Shaping an antibody Fv against an archaeal UPF0147 protein

The starting design is an antibody Fv that rests against helices and neighbouring loops of a UPF0147 family protein from Archaea. Every structure and binding change described here is a computed prediction, not an observation.

Target sequence: MRMEVEEVIDALNELGEDSSVPKNVKRKISEMINNLKSDKDLSLKVNKSLSDLDDISNDVNIPTFVRTQIWGVASMLEKLE

Starting design: VH: EVQLVESGGGLVQPGGSLRLSCAASEFTISNYDMSWVRQAPGKGLEWVSVIYLYDFIFYADSVKGRFTISRDSSKNTLYLQMNSLRAEDTAVYYCARLDKEILGWYWGQGTLVTVSS VL: DIQMTQPPSPLFASVGDRVTITCRASQSIFKFLAWYQQKPGKAPKLLIYKATNLESGVPSRFSGSGSETEFTLTISSLQPDDFATYYCQQVYASRLTFGQGTKVEIK

Predicted structure:
Amino acid sequence: MRMEVEEVIDALNELGEDSSVPKNVKRKISEMINNLKSDKDLSLKVNKSLSDLDDISNDVNIPTFVRTQIWGVASMLEKLE
Amino acid sequence: EVQLVESGGGLVQPGGSLRLSCAASEFTISNYDMSWVRQAPGKGLEWVSVIYLYDFIFYADSVKGRFTISRDSSKNTLYLQMNSLRAEDTAVYYCARLDKEILGWYWGQGTLVTVSS
Amino acid sequence: DIQMTQPPSPLFASVGDRVTITCRASQSIFKFLAWYQQKPGKAPKLLIYKATNLESGVPSRFSGSGSETEFTLTISSLQPDDFATYYCQQVYASRLTFGQGTKVEIK
Repeated sequence: MRMEVEEVIDALNELGEDSSVPKNVKRKISEMINNLKSDKDLSLKVNKSLSDLDDISNDVNIPTFVRTQIWGVASMLEKLE
Repeated sequence: EVQLVESGGGLVQPGGSLRLSCAASEFTISNYDMSWVRQAPGKGLEWVSVIYLYDFIFYADSVKGRFTISRDSSKNTLYLQMNSLRAEDTAVYYCARLDKEILGWYWGQGTLVTVSS
Repeated sequence: DIQMTQPPSPLFASVGDRVTITCRASQSIFKFLAWYQQKPGKAPKLLIYKATNLESGVPSRFSGSGSETEFTLTISSLQPDDFATYYCQQVYASRLTFGQGTKVEIK
């Protein structure tokens, strides 16, 4: 796992541990962390994670601070490559 | 035009309590992220509290434990209950509503709270 | 908390000047920054949202730039109506914080 991918995982862990984040969002975050830790190609992991973040934004009416932080993670992901 | 009207400000002694109200019209207050921001005389803007959708609530450290943000959907009103007031709490208190598309806040005209002996 | 820093106030300028006001965040807030204008006795008014987008009804002489930690509000040609105090606000984190404000005063 490269140090930059580790930074994304760290950000996701912090978001997932926030008691103010809805439980369905926490579950999705855990799935993304597991995917990012896998041995798959970086491009595949990044594209899957971006898709998952988009799904969170579309599937639930979430608090704005959660949405902005999810978009922040998406920005980090786009910079991995 | 902004459709937020703050009320409940006034003169209060240190250690006293006051409840501010922010009446919303033309929108349902429980569908929006709402906040309180204050400005002491001659000073800058200071965020006080925010209530996000699903009642996730945050406070500035300077007011935590003393102030409580809440809303009453039946009255379409946001509240700030202020207890254990101090001279440093003297300020104009603004209510604000977030526009979630642009991520910008729209403000009422404010209500003055003066904490003095 | 994310600290938002604006340079010391006031900033002296003349009508017609190009004015730049800076805002620095203590950590990346990506593009999630708003700029507000406040005149004495009035509520703050939204000028710029998401760092670079002009709010409806705001004159085109106002513009915003920057991302991550460094942001700038620019007034291309200062008008008499623009003498006011300007605040940046991060809208990224759950706890919302403002810069100290930059007062633009007549030189």

Numbering is sequential along each chain. H: and L: mark the binder's heavy and light chains, and unprefixed residues are the target's.

Heavy-chain aromatic rings surround Pro63 and Phe65, while H:Asp33 hydrogen-bonds to Thr64. The light chain follows the helix from Thr68 to Lys79, which forms a salt bridge with L:Glu68. Each mutant is built from, and compared with, the best design so far, called the incumbent.

What happens with leucine in place of H:Phe56, which lies against Ser20 and Pro63?

Result: Predicted affinity decreases, and the starting design stays. The mutant cannot be placed reliably on the target, so the cause is unclear.

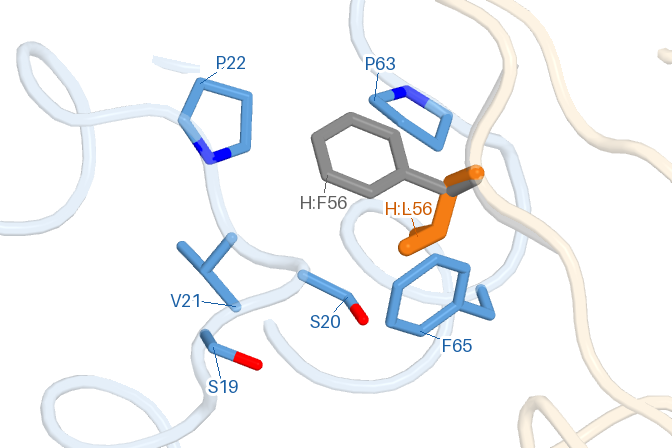
Leucine (orange) replaces H:Phe56 (gray), overlaid on the earlier pose beside the target's Ser20, Pro63 and Phe65 (blue). The close-ups each come from a single predicted structure, whose polar contacts are dashed; some don't hold up in repeat predictions, and the text doesn't count them.

H:Lys100 only grazes Thr64. How does arginine fare in its place?

Result: It is far inferior by the score, with no dependable pose. The charge is unchanged, so the bulkier guanidinium group may be responsible, though the original contact does not explain so large a loss.

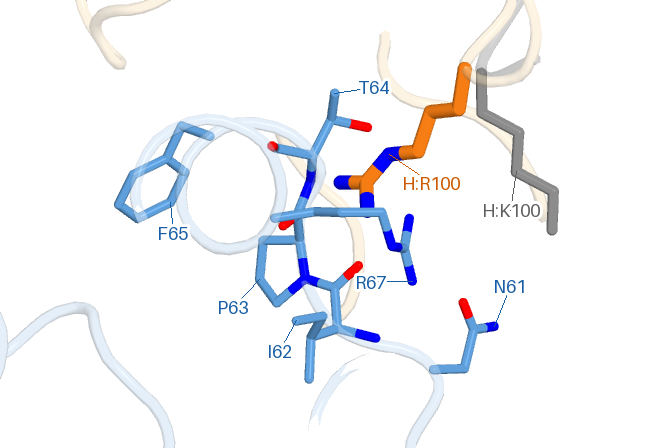
Arginine replaces H:Lys100, overlaid on the earlier pose near Thr64 and Arg67.

H:Tyr52 covers Pro63 and Phe65, while H:Tyr54 touches Asn61 and hydrogen-bonds to its backbone. What follows from lysine in place of H:Tyr52 and arginine in place of H:Tyr54?

Result: Predicted affinity decreases sharply, and the binding geometry is uncertain. Flexible cations probably substitute poorly for rings on this largely nonpolar patch, but neither change can be blamed individually.

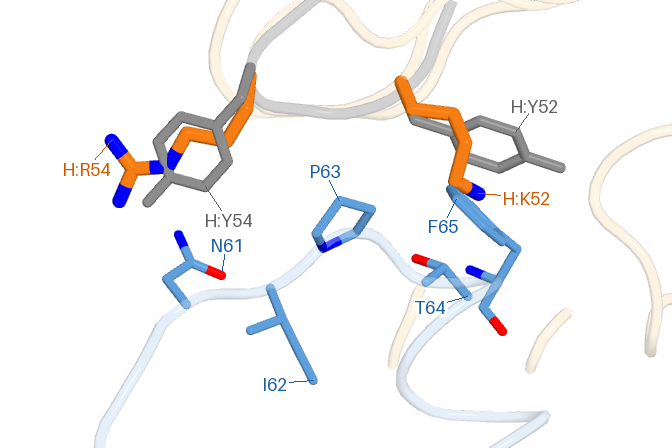
H:Lys52 and H:Arg54 replace tyrosines, overlaid on the earlier pose near Asn61, Pro63 and Phe65.

What about arginine in place of L:Tyr92, which leans on Thr68 and Gln69 and hydrogen-bonds to Thr68 through its own backbone?

Result: There is a large decrease in predicted affinity, and no trustworthy pose. Arginine offers the same backbone, which suggests that the ring's packing matters.

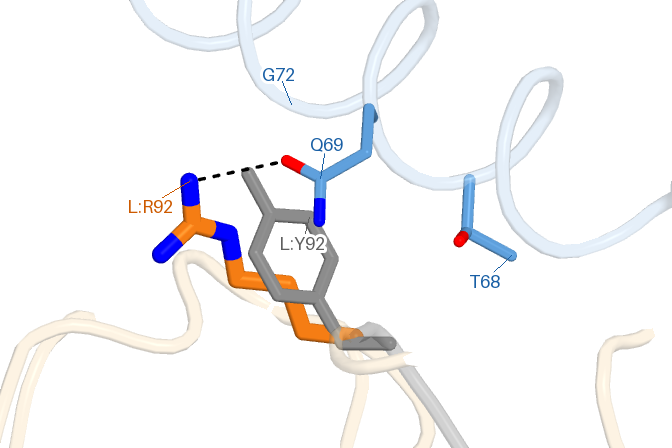
Arginine replaces L:Tyr92 near Thr68, Gln69 and Gly72.

H:Phe58 touches Phe65, and L:Phe32 meets Thr68 and Trp71. What if tyrosine stands in place of the former and tryptophan in place of the latter?

Result: The pair is inferior by the score and yields no clear placement. This mutant alone cannot separate the two effects.

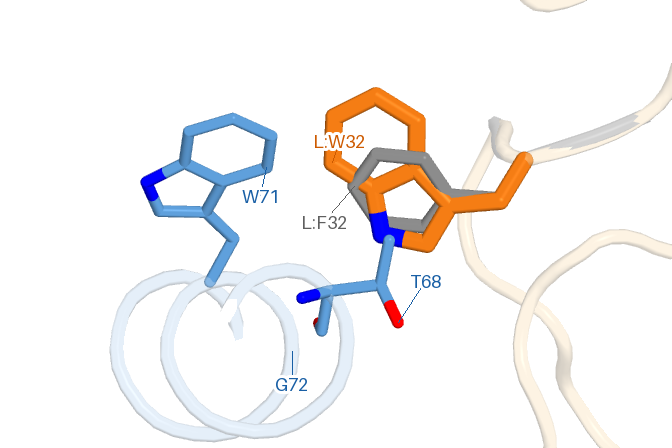
Tryptophan replaces L:Phe32, overlaid on the earlier pose near Thr68, Trp71 and Gly72.

How does the design respond to glycine in place of L:Ser94, which sits against Phe65?

Result: Predicted affinity decreases. With the pose unresolved, one can only infer that removing the side chain costs contact or loosens the loop.

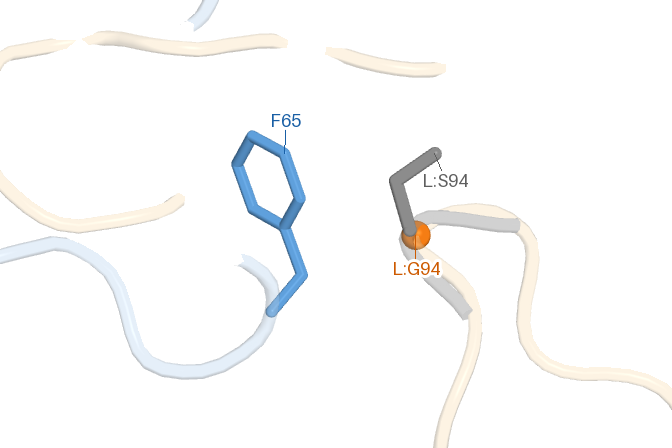
Glycine replaces L:Ser94, overlaid on the earlier pose near Phe65.

What does tyrosine in place of H:Phe58, the neighbour of Phe65, do on its own?

Result: Predicted affinity increases, making this the incumbent. The tyrosine trades contact with Phe65 for a hydrogen bond to Ser20, a plausible source of the gain. Other contacts shift too: H:Leu53 reaches Ile62 and Pro63, while H:Leu103 leaves Thr68. The earlier pair therefore probably suffers from its bulky L:Trp32.

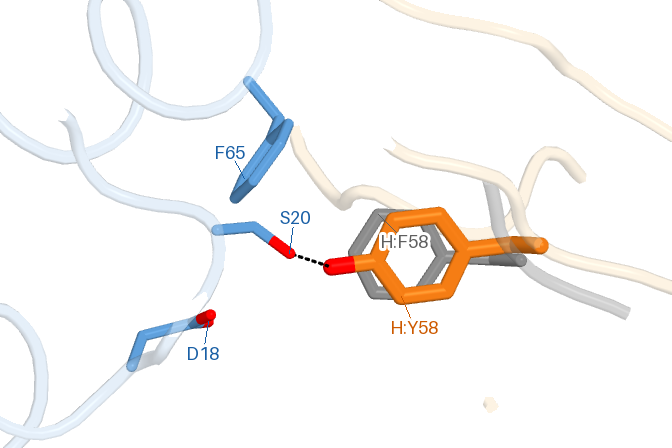
Tyrosine replaces H:Phe58 near Asp18, Ser20 and Phe65.

In this incumbent, H:Leu98 touches Thr64, while H:Lys100 rests on Val60 and hydrogen-bonds through its backbone to Arg67. What comes of tyrosine in place of H:Leu98 with phenylalanine in place of H:Lys100?

Result: By the score, the mutant is inferior. H:Tyr98 still meets Thr64, and H:Phe100 lies against Arg67 and Trp71, but the Val60 contact and backbone bond disappear. H:Leu53 also leaves Ile62 and Pro63. Together the larger rings may displace the heavy-chain loops.

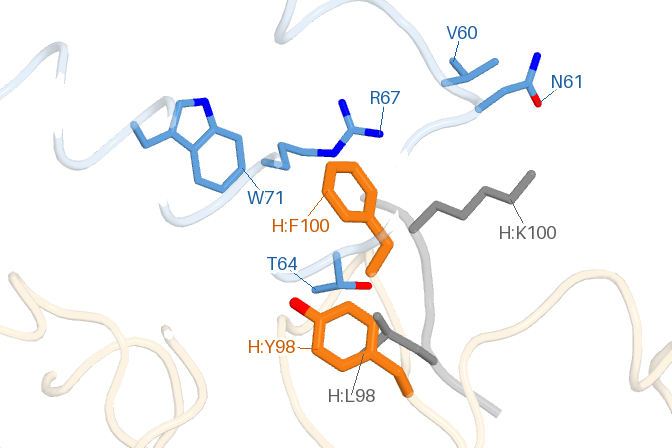
H:Tyr98 and H:Phe100 replace leucine and lysine near Val60, Thr64, Arg67 and Trp71.

What is the effect of lysine in place of L:Ser94, which still touches Phe65?

Result: This mutant is superior by the score and becomes the incumbent, retaining H:Tyr58. Lysine keeps the Phe65 contact and adds a salt bridge to Asp18, while H:Lys100 gains a hydrogen bond to the Val60 backbone. A hydrocarbon stem with a positive tip seems well suited to a ring beside an acid.

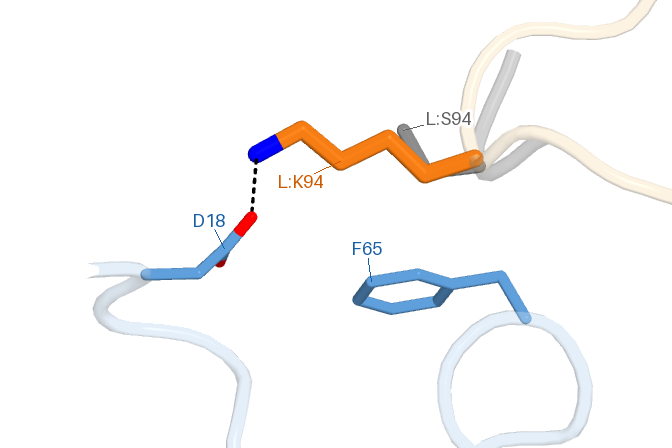
Lysine replaces L:Ser94 near Asp18 and Phe65.

H:Phe56 now touches Ser19 and Ser20, and H:Tyr58 hydrogen-bonds to Ser20. What happens with valine in place of H:Phe56 and phenylalanine back in place of H:Tyr58?

Result: Predicted affinity increases, and both changes are carried forward with L:Lys94. Each new side chain nestles against Ser20 and Phe65. That shared packing may outweigh the hydrogen bonds lost to Ser20 and to the backbones of Val60 and Asn61, although neither change earns the credit alone.

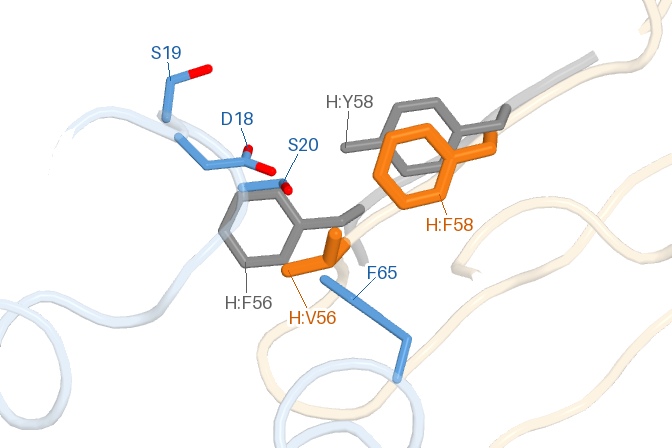
H:Val56 and H:Phe58 replace phenylalanine and tyrosine near Ser19, Ser20 and Phe65.

H:Leu53 spans Asn61, Ile62 and Pro63. How does proline do in its place?

Result: It is inferior by the score. Proline only brushes Asn61 and Pro63, and H:Asp33 loses its bond to the Thr64 backbone. The short, rigid residue probably both reduces coverage and reshapes the loop.

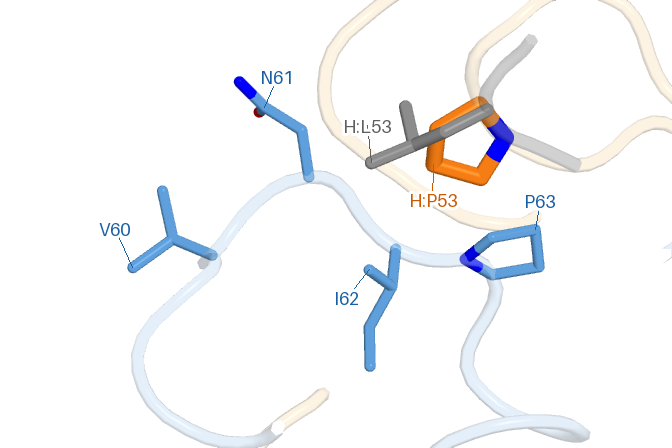
Proline replaces H:Leu53 near Asn61, Ile62 and Pro63.

What about histidine in place of L:Lys94, the partner of Asp18 and Phe65?

Result: Predicted affinity decreases greatly. Histidine still meets Phe65 but makes no salt bridge to Asp18. It is shorter and mostly uncharged, which points to reach and positive charge as lysine's advantages.

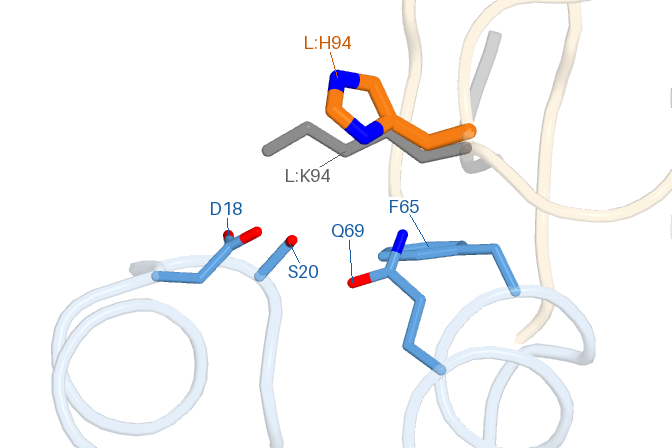
Histidine replaces L:Lys94 near Asp18 and Phe65.

What follows from glutamate in place of H:Tyr52, whose ring covers Pro63 and Phe65?

Result: The mutant is inferior by the score. Glutamate hydrogen-bonds to the Thr64 backbone, but H:Asp33 loses its own bond there, and both ring contacts vanish. Nonpolar coverage appears more valuable than another acid near Thr64.

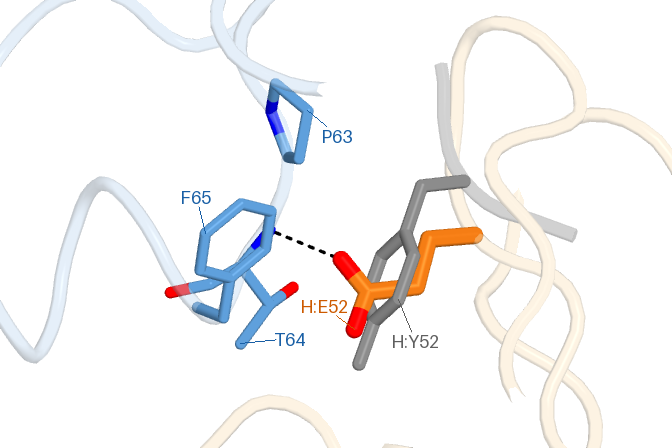
Glutamate replaces H:Tyr52 near Pro63, Thr64 and Phe65.

H:Asp33 hydrogen-bonds to both the backbone and side chain of Thr64. What does glutamate do in its place?

Result: Predicted affinity decreases, although both bonds survive and glutamate adds packing against Thr64. H:Leu53 slips off Ile62 and Pro63, and H:Tyr54 off Pro22, so the extra length may nudge the neighbouring loop out of position.

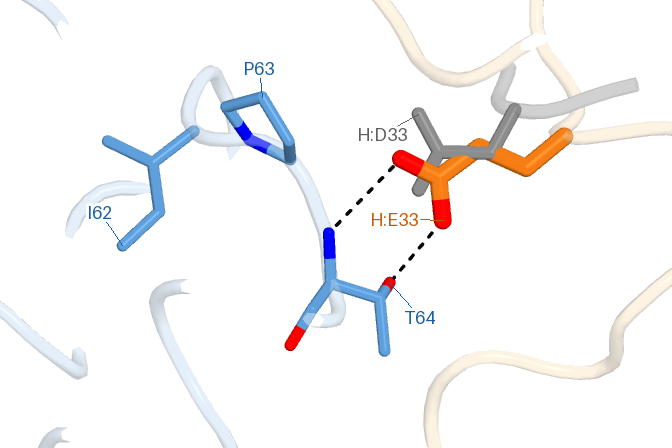
Glutamate replaces H:Asp33 near Ile62, Pro63 and Thr64.

What if glutamine stands in place of both H:Asp33, bonded to Thr64, and H:Lys100, which engages Val60 and Arg67?

Result: The pair is inferior by the score. The hydrogen bonds to Thr64 and Arg67 persist, but the Val60 contact goes, H:Leu53 leaves Pro63 and H:Tyr54 leaves Pro22. Lost packing or lost charges could be responsible, and the two changes are not separated.

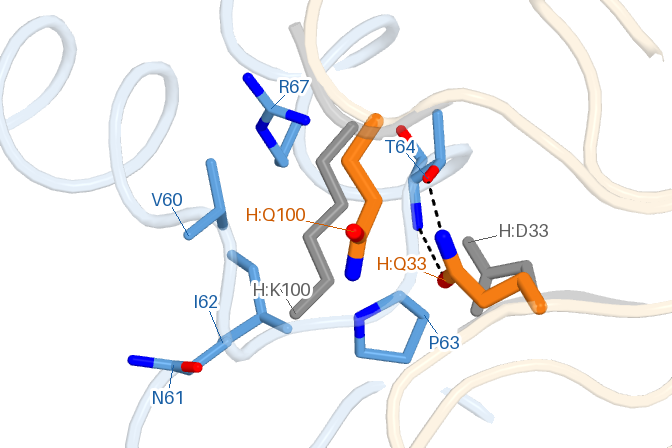
Glutamines replace H:Asp33 and H:Lys100 near Val60, Thr64 and Arg67.

The best design overall differs from the start by valine in place of H:Phe56 and lysine in place of L:Ser94. It is far superior to the start by the score, and its interface is predicted with confidence.

Final design: VH: EVQLVESGGGLVQPGGSLRLSCAASEFTISNYDMSWVRQAPGKGLEWVSVIYLYDVIFYADSVKGRFTISRDSSKNTLYLQMNSLRAEDTAVYYCARLDKEILGWYWGQGTLVTVSS VL: DIQMTQPPSPLFASVGDRVTITCRASQSIFKFLAWYQQKPGKAPKLLIYKATNLESGVPSRFSGSGSETEFTLTISSLQPDDFATYYCQQVYAKRLTFGQGTKVEIK

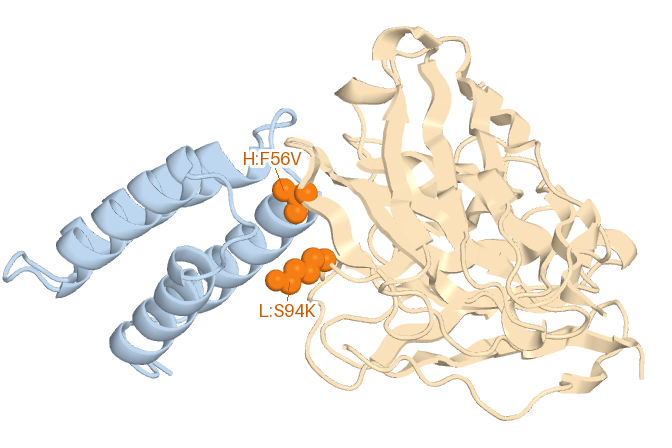
The final complex shows the target in pale blue and the binder in pale orange, with H:Val56 and L:Lys94 as orange spheres.

For this target, the predictions favor close nonpolar coverage of Pro63 and Phe65, supplied by rings at H:52, H:54 and H:58, leucine at H:53, and compact H:Val56 paired with H:Phe58. They also favor a long positive side chain at L:94 to reach Asp18, a short acid at H:33 for Thr64, and lysine at H:100 beside Val60 and Arg67. Along the helix, L:Phe32 and L:Tyr92 cover Thr68 and its neighbours.

The predictions disfavor charges in place of H:Tyr52 or L:Tyr92, glycine or histidine at L:94, proline at H:53, and extra length at H:33. Added bulk at L:32 or H:100 is probably unhelpful too. An extra hydrogen bond should always be weighed against the packing it displaces.